# Side-chain swaps in a minibinder against thymopoietin

Thymopoietin target, possibly a single domain of the protein: MAYKAKITFRDLQDNEYIYQVGEVYPREGYEPSKERVAEVLEKGGIEPVEPSKELTVKELKAKLDEAGIEYDAKAKKADLEELLKDAEEV

Starting minibinder, 91 residues: SNFYRKEAEKALDEMEKFADSPEAKGMSKKELGKRGAEIVKKKLGLSDKQISKAMDKIRKFAVARRKNKLLAKAYRKLLLKKLMKLLKANQ

Predicted structure:
Amino acid sequence: MAYKAKITFRDLQDNEYIYQVGEVYPREGYEPSKERVAEVLEKGGIEPVEPSKELTVKELKAKLDEAGIEYDAKAKKADLEELLKDAEEV
Amino acid sequence: SNFYRKEAEKALDEMEKFADSPEAKGMSKKELGKRGAEIVKKKLGLSDKQISKAMDKIRKFAVARRKNKLLAKAYRKLLLKKLMKLLKANQ
């Protein structure tokens, strides 16, 4: 699960690094415990970011099928990605 | 309402006829989108602001029509849903 800073805050467990609003948490090279993440969440310092996950062709087709959208079975991945993106914007 | 769906489908039929025409074959993607938008706007009585919200899908539908019928069928469905939303918002 990825997060981002909701406020500017100093993280004492990350060498007093100051996270800016909208910065990815945790920053590269820092591995907080699950308990620390929960603590920062509870204090309102961070919020979940819906991870952008690259989908396989099979997963793209499944999502298009669920949306009731026909597509070329031999379509390239990029075409399926664009079609799904456009379907979700409706 | 079935009336809005039927009118939107008529506009899309007219847009398909345009996209399939010899005139459309030589047009840029931008011009296809502009001409398709004019057809839909006039047919459905939409404002410039409303049609701008559908512009991207109109262009992609018209381009797809020249290129791949299955892709065009998909974009027709998406565009129909979008036009239905725009027409209902006029109420």

The site lies near the target's C-terminus, where acidic Glu70, Asp72, Asp79, Glu82 and Asp86 mix with nonpolar Ile69, Leu83, Ala87 and Val90. The starting binder meets it with helices 3 and 4. All structures and binding outcomes here are computed, and none has been measured. Each trial modifies the incumbent, meaning the best design so far, and is judged against it.

## Helices 3 and 4 against target Leu83 and Asp86

Trial 1 makes the swap Y75F, and predicted affinity decreases. The binder's Tyr75, in helix 4, rests against target Leu83 and Asp86 and hydrogen-bonds to that aspartate. Phenylalanine keeps the ring but lacks the hydroxyl, and the variant cannot be placed reliably on the target, which suggests that the hydrogen bond matters.

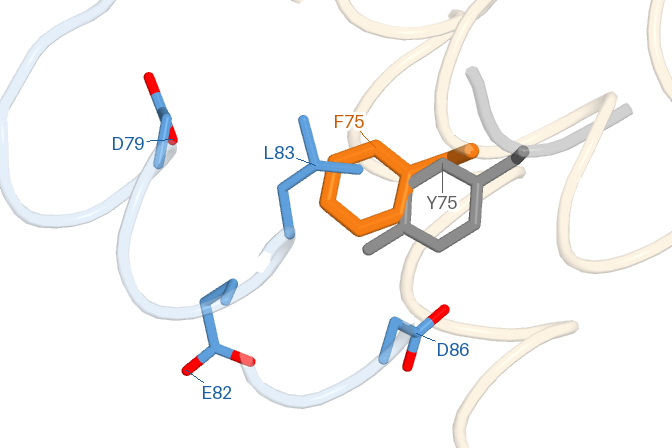
Y75F near target Leu83 and Asp86, with the old side chain gray, the new one orange and target residues blue. These views use one predicted model apiece and draw its polar contacts as dashes; the text goes by what most predictions agree on, which may be fewer bonds.

With A74G in trial 2, predicted binding is improved, and this becomes the incumbent. The binder's Ala74 touches target Leu83, whereas glycine forms a backbone-to-backbone hydrogen bond with target Glu70. Removing the methyl probably lets helix 4 sit closer. Elsewhere the binder gains contacts with target Asp72 and Asp79, while losing packing on Val90 and a salt bridge to Glu70.

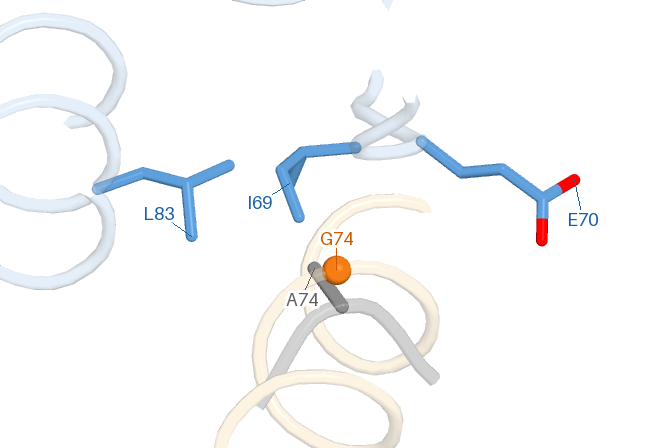
A74G beside target Ile69, Glu70 and Leu83.

Trial 3 combines K60R/Y75A, and predicted affinity decreases sharply. In the incumbent, Lys60 of helix 3 forms salt bridges with target Glu82 and Asp86, while Tyr75 covers target Leu83 and Asp86. The variant yields no trustworthy complex. Losing the tyrosine is a plausible cause, but this trial cannot separate the swaps.

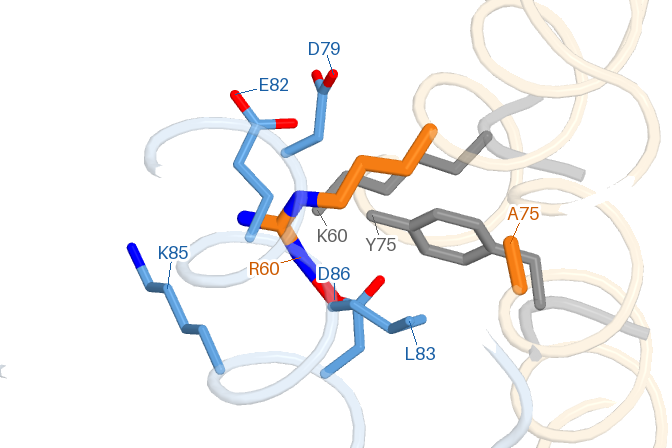
K60R/Y75A with target Glu82, Leu83 and Asp86.

L78I, in trial 4, greatly increases predicted affinity and is carried forward. Both side chains lie against target Asp86 and Ala87, so the local contacts do not explain so large a gain. Isoleucine branches nearer the backbone and may seat helix 4 differently. Binder Leu71 now reaches target Ala75 and binder Lys57 regains target Val90, although binder Lys67 loses its salt bridge to target Asp79.

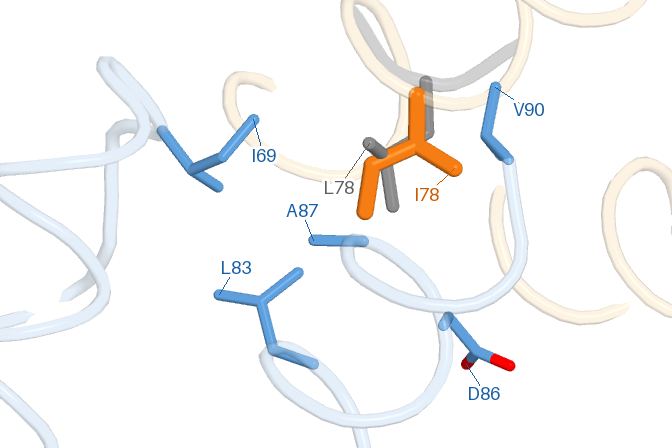
L78I among target Ile69, Asp86, Ala87 and Val90.

Trial 5 introduces K57L/K69F; predicted binding is improved, and both swaps stay. In helix 3, binder position 57 trades a salt bridge with target Glu89 and contact with Val90 for packing against Asp86. Binder position 69, in a loop, has no stable target contact before or after. Binder Ile78 and Lys85 also pick up target Val90, while the backbone bond from Gly74 drops out of this model. Neither swap can be credited alone.

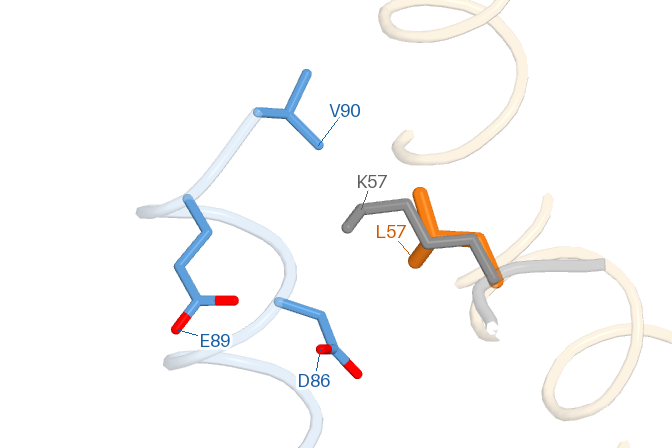
K57L near target Asp86, Glu89 and Val90.

## The target's Glu70 to Asp72 loop and its surroundings

Predicted affinity increases with L71N in trial 6, giving a new incumbent. The binder's Leu71, early in helix 4, lies against target Asp79. Asparagine instead contacts target Tyr71 and Leu83 and hydrogen-bonds to the backbone of Asp72, so a small amide seems well suited to this loop. Binder Phe69 now settles onto target Asp72, Ala75 and Asp79, as binder Asn68 lets go of Asp72.

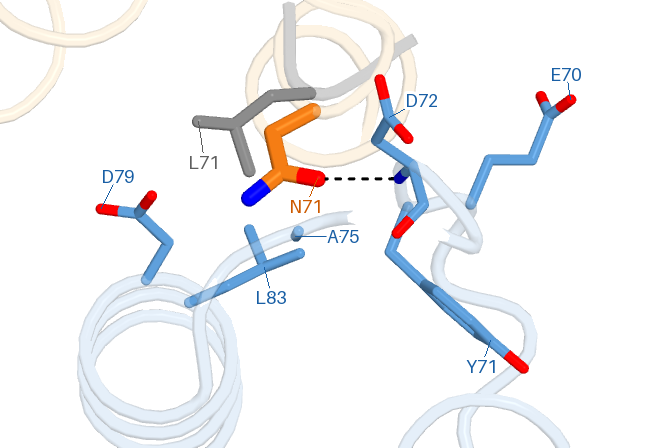
L71N with target Tyr71, Asp72, Asp79 and Leu83.

In trial 7, K60Y/K73R, predicted binding is greatly reduced. The incumbent's Lys60 pairs with target Glu82 and Asp86, and its Lys73 leans on target Glu70. No dependable arrangement emerges for the variant. Tyrosine cannot replace the positive charge between those acids, a likely cost, although the arginine may contribute too.

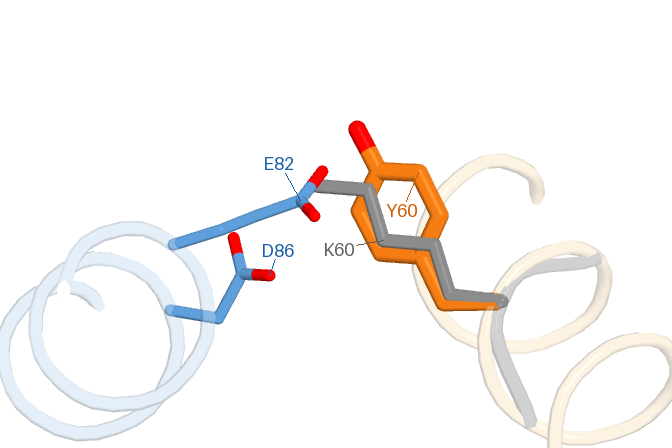
K60Y overlaid on the earlier design's pose, with target Glu82 and Asp86.

Trial 8 tests N71A, and predicted affinity decreases. Alanine only grazes target Asp72, giving up the asparagine's hydrogen bond and its packing on target Tyr71 and Leu83. Binder Phe69 also loses target Ala75 and Asp79, suggesting that Asn71 helps position the neighboring ring.

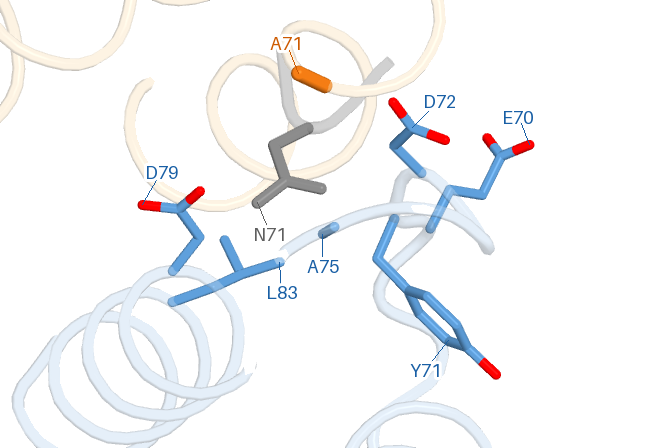
N71A beside target Tyr71, Asp72 and Leu83.

L70E reduces predicted binding in trial 9. Either residue at binder position 70 touches target Asp72, but glutamate brings a negative charge close to the target's own Glu70. Repulsion from this acidic loop is the likely explanation.

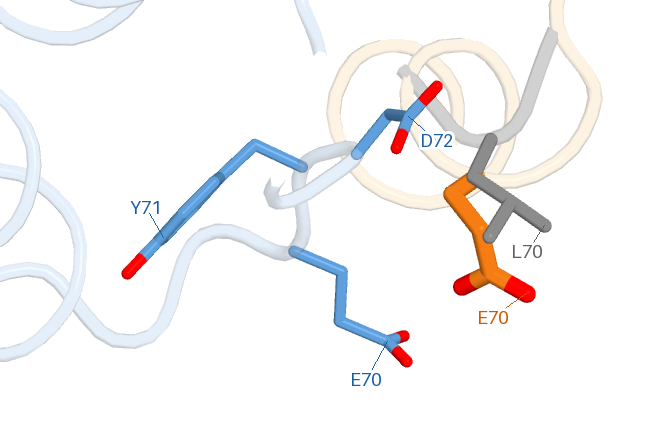
L70E facing target Glu70, Tyr71 and Asp72.

Trial 10 pairs K73R/G74A, with a large decrease in predicted affinity. Binder Arg73 gains a salt bridge to target Glu70. Binder Ala74 touches target Leu83 but lacks the backbone bond to Glu70, which Gly74 again makes in the current incumbent. Binder Phe69 and Lys60 lose some packing as well. Trial 2 points toward the added methyl as the problem, though it is not isolated here.

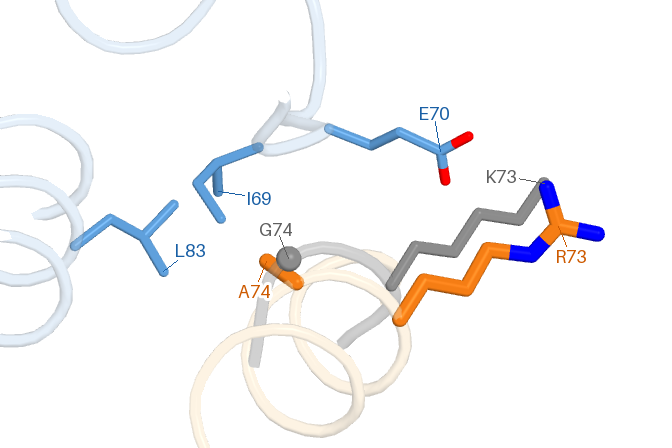
K73R/G74A with target Ile69, Glu70 and Leu83.

For L70Y/G74Q in trial 11, predicted binding is strongly reduced. The incumbent's Leu70 sits on target Asp72 and its Gly74 bonds to the target backbone, whereas the variant has no reliable docked position. Glutamine may crowd that close approach, but the larger residue at binder position 70 could share the blame.

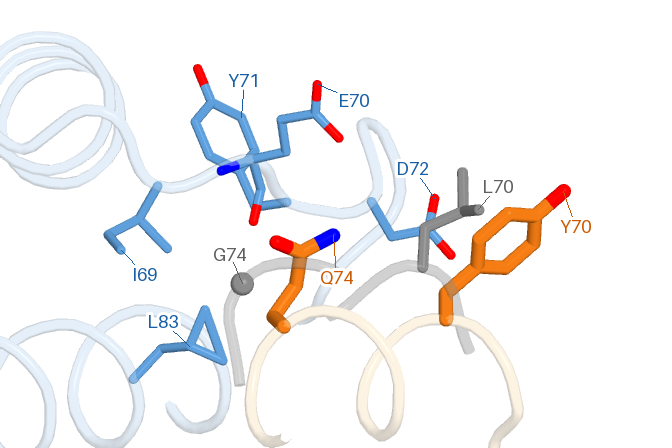
L70Y/G74Q near target Glu70, Asp72 and Leu83.

Trial 12, K73G, leaves predicted binding essentially unchanged, so the incumbent stays. The binder's Lys73 lies along target Glu70, which glycine hardly reaches, and binder Lys82 gains contact with target Val90. The side chain at position 73 appears to contribute little.

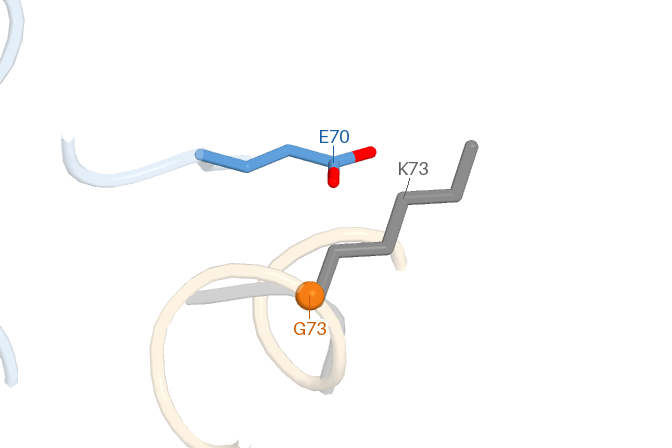
K73G beside target Glu70.

Predicted affinity decreases when trial 13 applies F69K. The binder's phenylalanine spans target Asp72, Ala75 and Asp79, but lysine finds no lasting partner despite the nearby acids. Binder Asn71 also loses its packing on target Tyr71 and Leu83, while binder Asn68 returns to target Asp72. Together with trial 8, this suggests that Phe69 and Asn71 support each other.

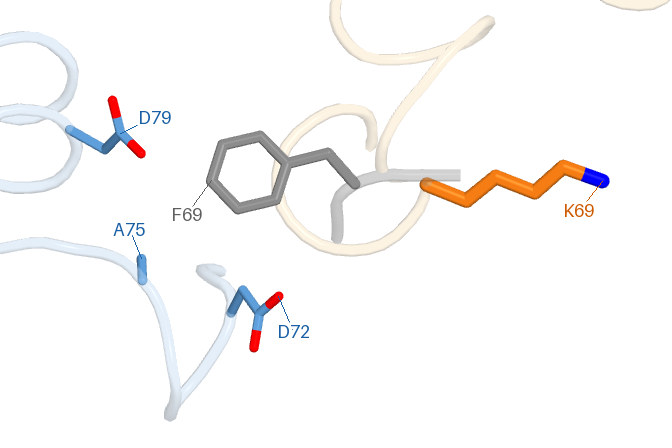
F69K with target Asp72, Ala75 and Asp79.

Trial 14 makes L70H/K82L, and predicted binding is reduced. Binder His70 keeps the contact with target Asp72, adds Tyr71 and hydrogen-bonds to Glu70. Binder Leu82 rests on target Val90, which the lysine only brushes. However, binder Phe69 comes off its patch, a loss that may outweigh these gains and cannot be assigned to either swap alone.

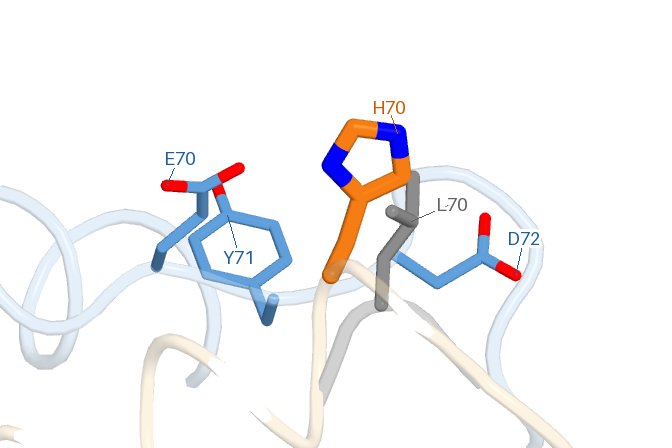
L70H against target Glu70, Tyr71 and Asp72.

With G74F in trial 15, predicted affinity decreases steeply. A bulky ring replaces the binder glycine whose backbone bonds to target Glu70, and no credible complex results. This single swap supports the inference from alanine and glutamine that there is little room for a side chain here.

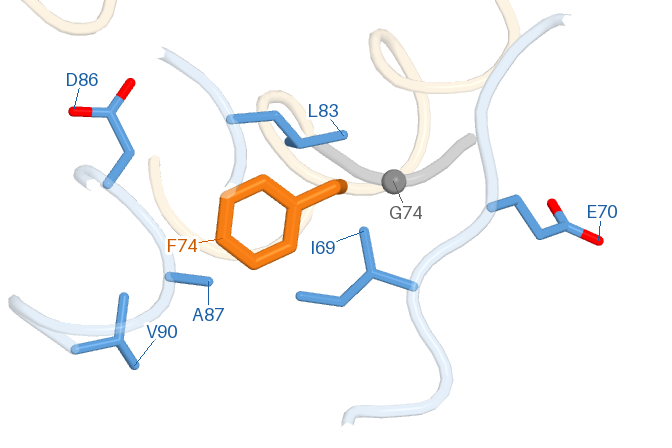
G74F among target Ile69, Glu70 and Leu83.

Predicted binding is about the same after K73H in trial 16, and the swap is not kept. Histidine lies against target Glu70 much as lysine does, and binder Lys82 gains contact with target Val90. As with glycine, binder position 73 looks tolerant.

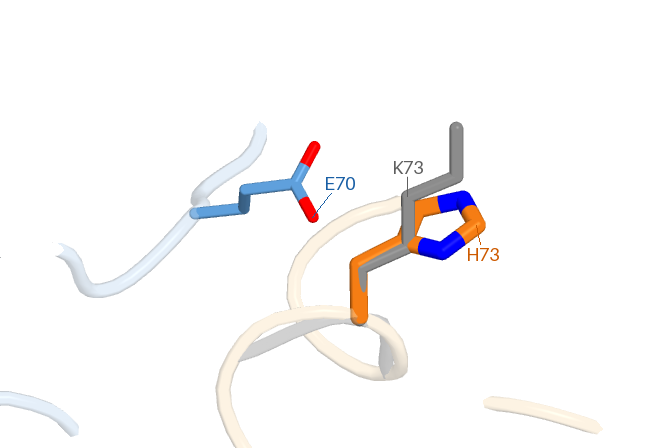
K73H next to target Glu70.

## Helix 3 opposite target Glu82 and Asp86

Trial 17 tests K60R alone, and predicted affinity decreases. Arginine preserves the salt bridges to target Glu82 and Asp86, so charge does not account for the difference. Binder Phe69 loses its target contacts while binder Asn68 returns to target Asp72, hinting that the larger side chain shifts the binder's overall seating.

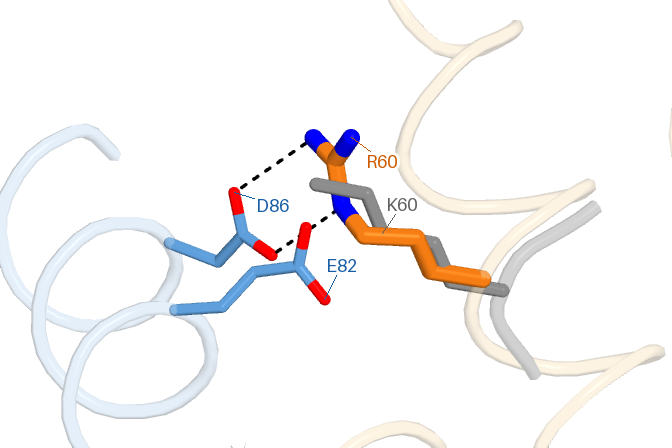
K60R with target Glu82 and Asp86.

In trial 18, L57V reduces predicted binding. The binder's Leu57 reaches target Asp86, whereas valine makes no persistent contact, although binder Lys82 gains target Val90. Valine's shorter reach and weaker preference for helices could both contribute.

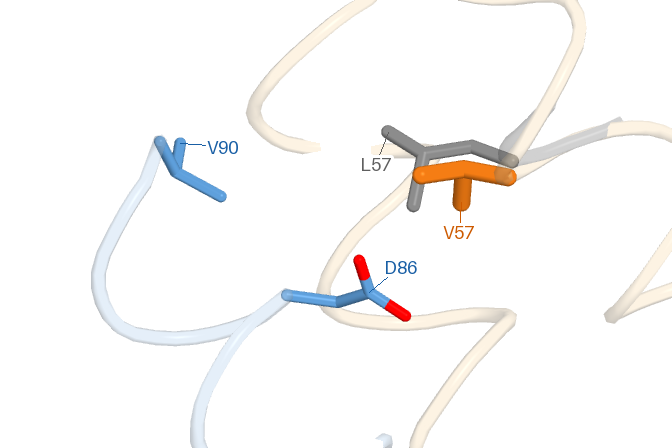
L57V near target Asp86 and Val90.

## The interface as a whole

The best design overall is the incumbent from trial 6, carrying K57L/K69F/L71N/A74G/L78I, and its predicted binding is greatly improved over the start.

Final sequence: SNFYRKEAEKALDEMEKFADSPEAKGMSKKELGKRGAEIVKKKLGLSDKQISKAMDLIRKFAVARRKNFLNAKGYRKILLKKLMKLLKANQ

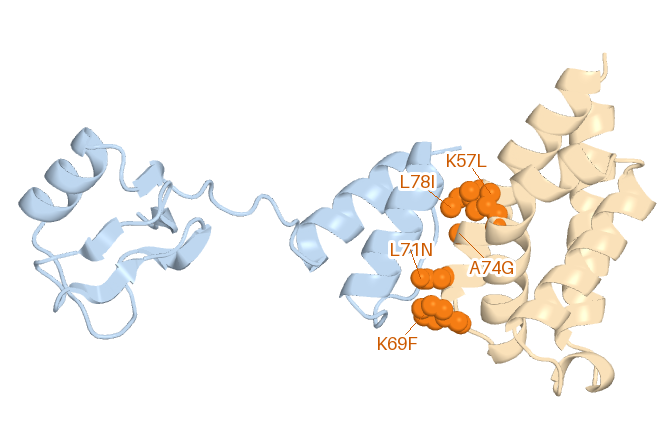
The final complex, with the target pale blue, the binder pale orange and side chains that differ from the start as orange spheres.

The predictions favor a binder that approaches the target's loop backbone closely and covers the nonpolar surface between its acids. On helix 4, that means glycine at 74, asparagine at 71 for a hydrogen bond to the target backbone, tyrosine at 75 with its hydroxyl on target Asp86, and isoleucine at 78 against target Ile69, Ala87 and Val90. Binder Lys77 also bonds to the backbone of target Gly68, though no trial varies it. Around this core, the models prefer the binder's aromatic Phe69, leucines at 57 and 70, and lysine at 60 to pair with target Glu82 and Asp86. Binder position 73 accepts glycine or histidine with little change.

The predictions disfavor added bulk at binder position 74, a negative charge at 70, and loss of the hydroxyl at 75 or the amide at 71. Although the site is acidic, positive charge alone is a poor guide: lysine at 69 fares worse than phenylalanine, and arginine at 60 lowers predicted affinity even with its salt bridges intact.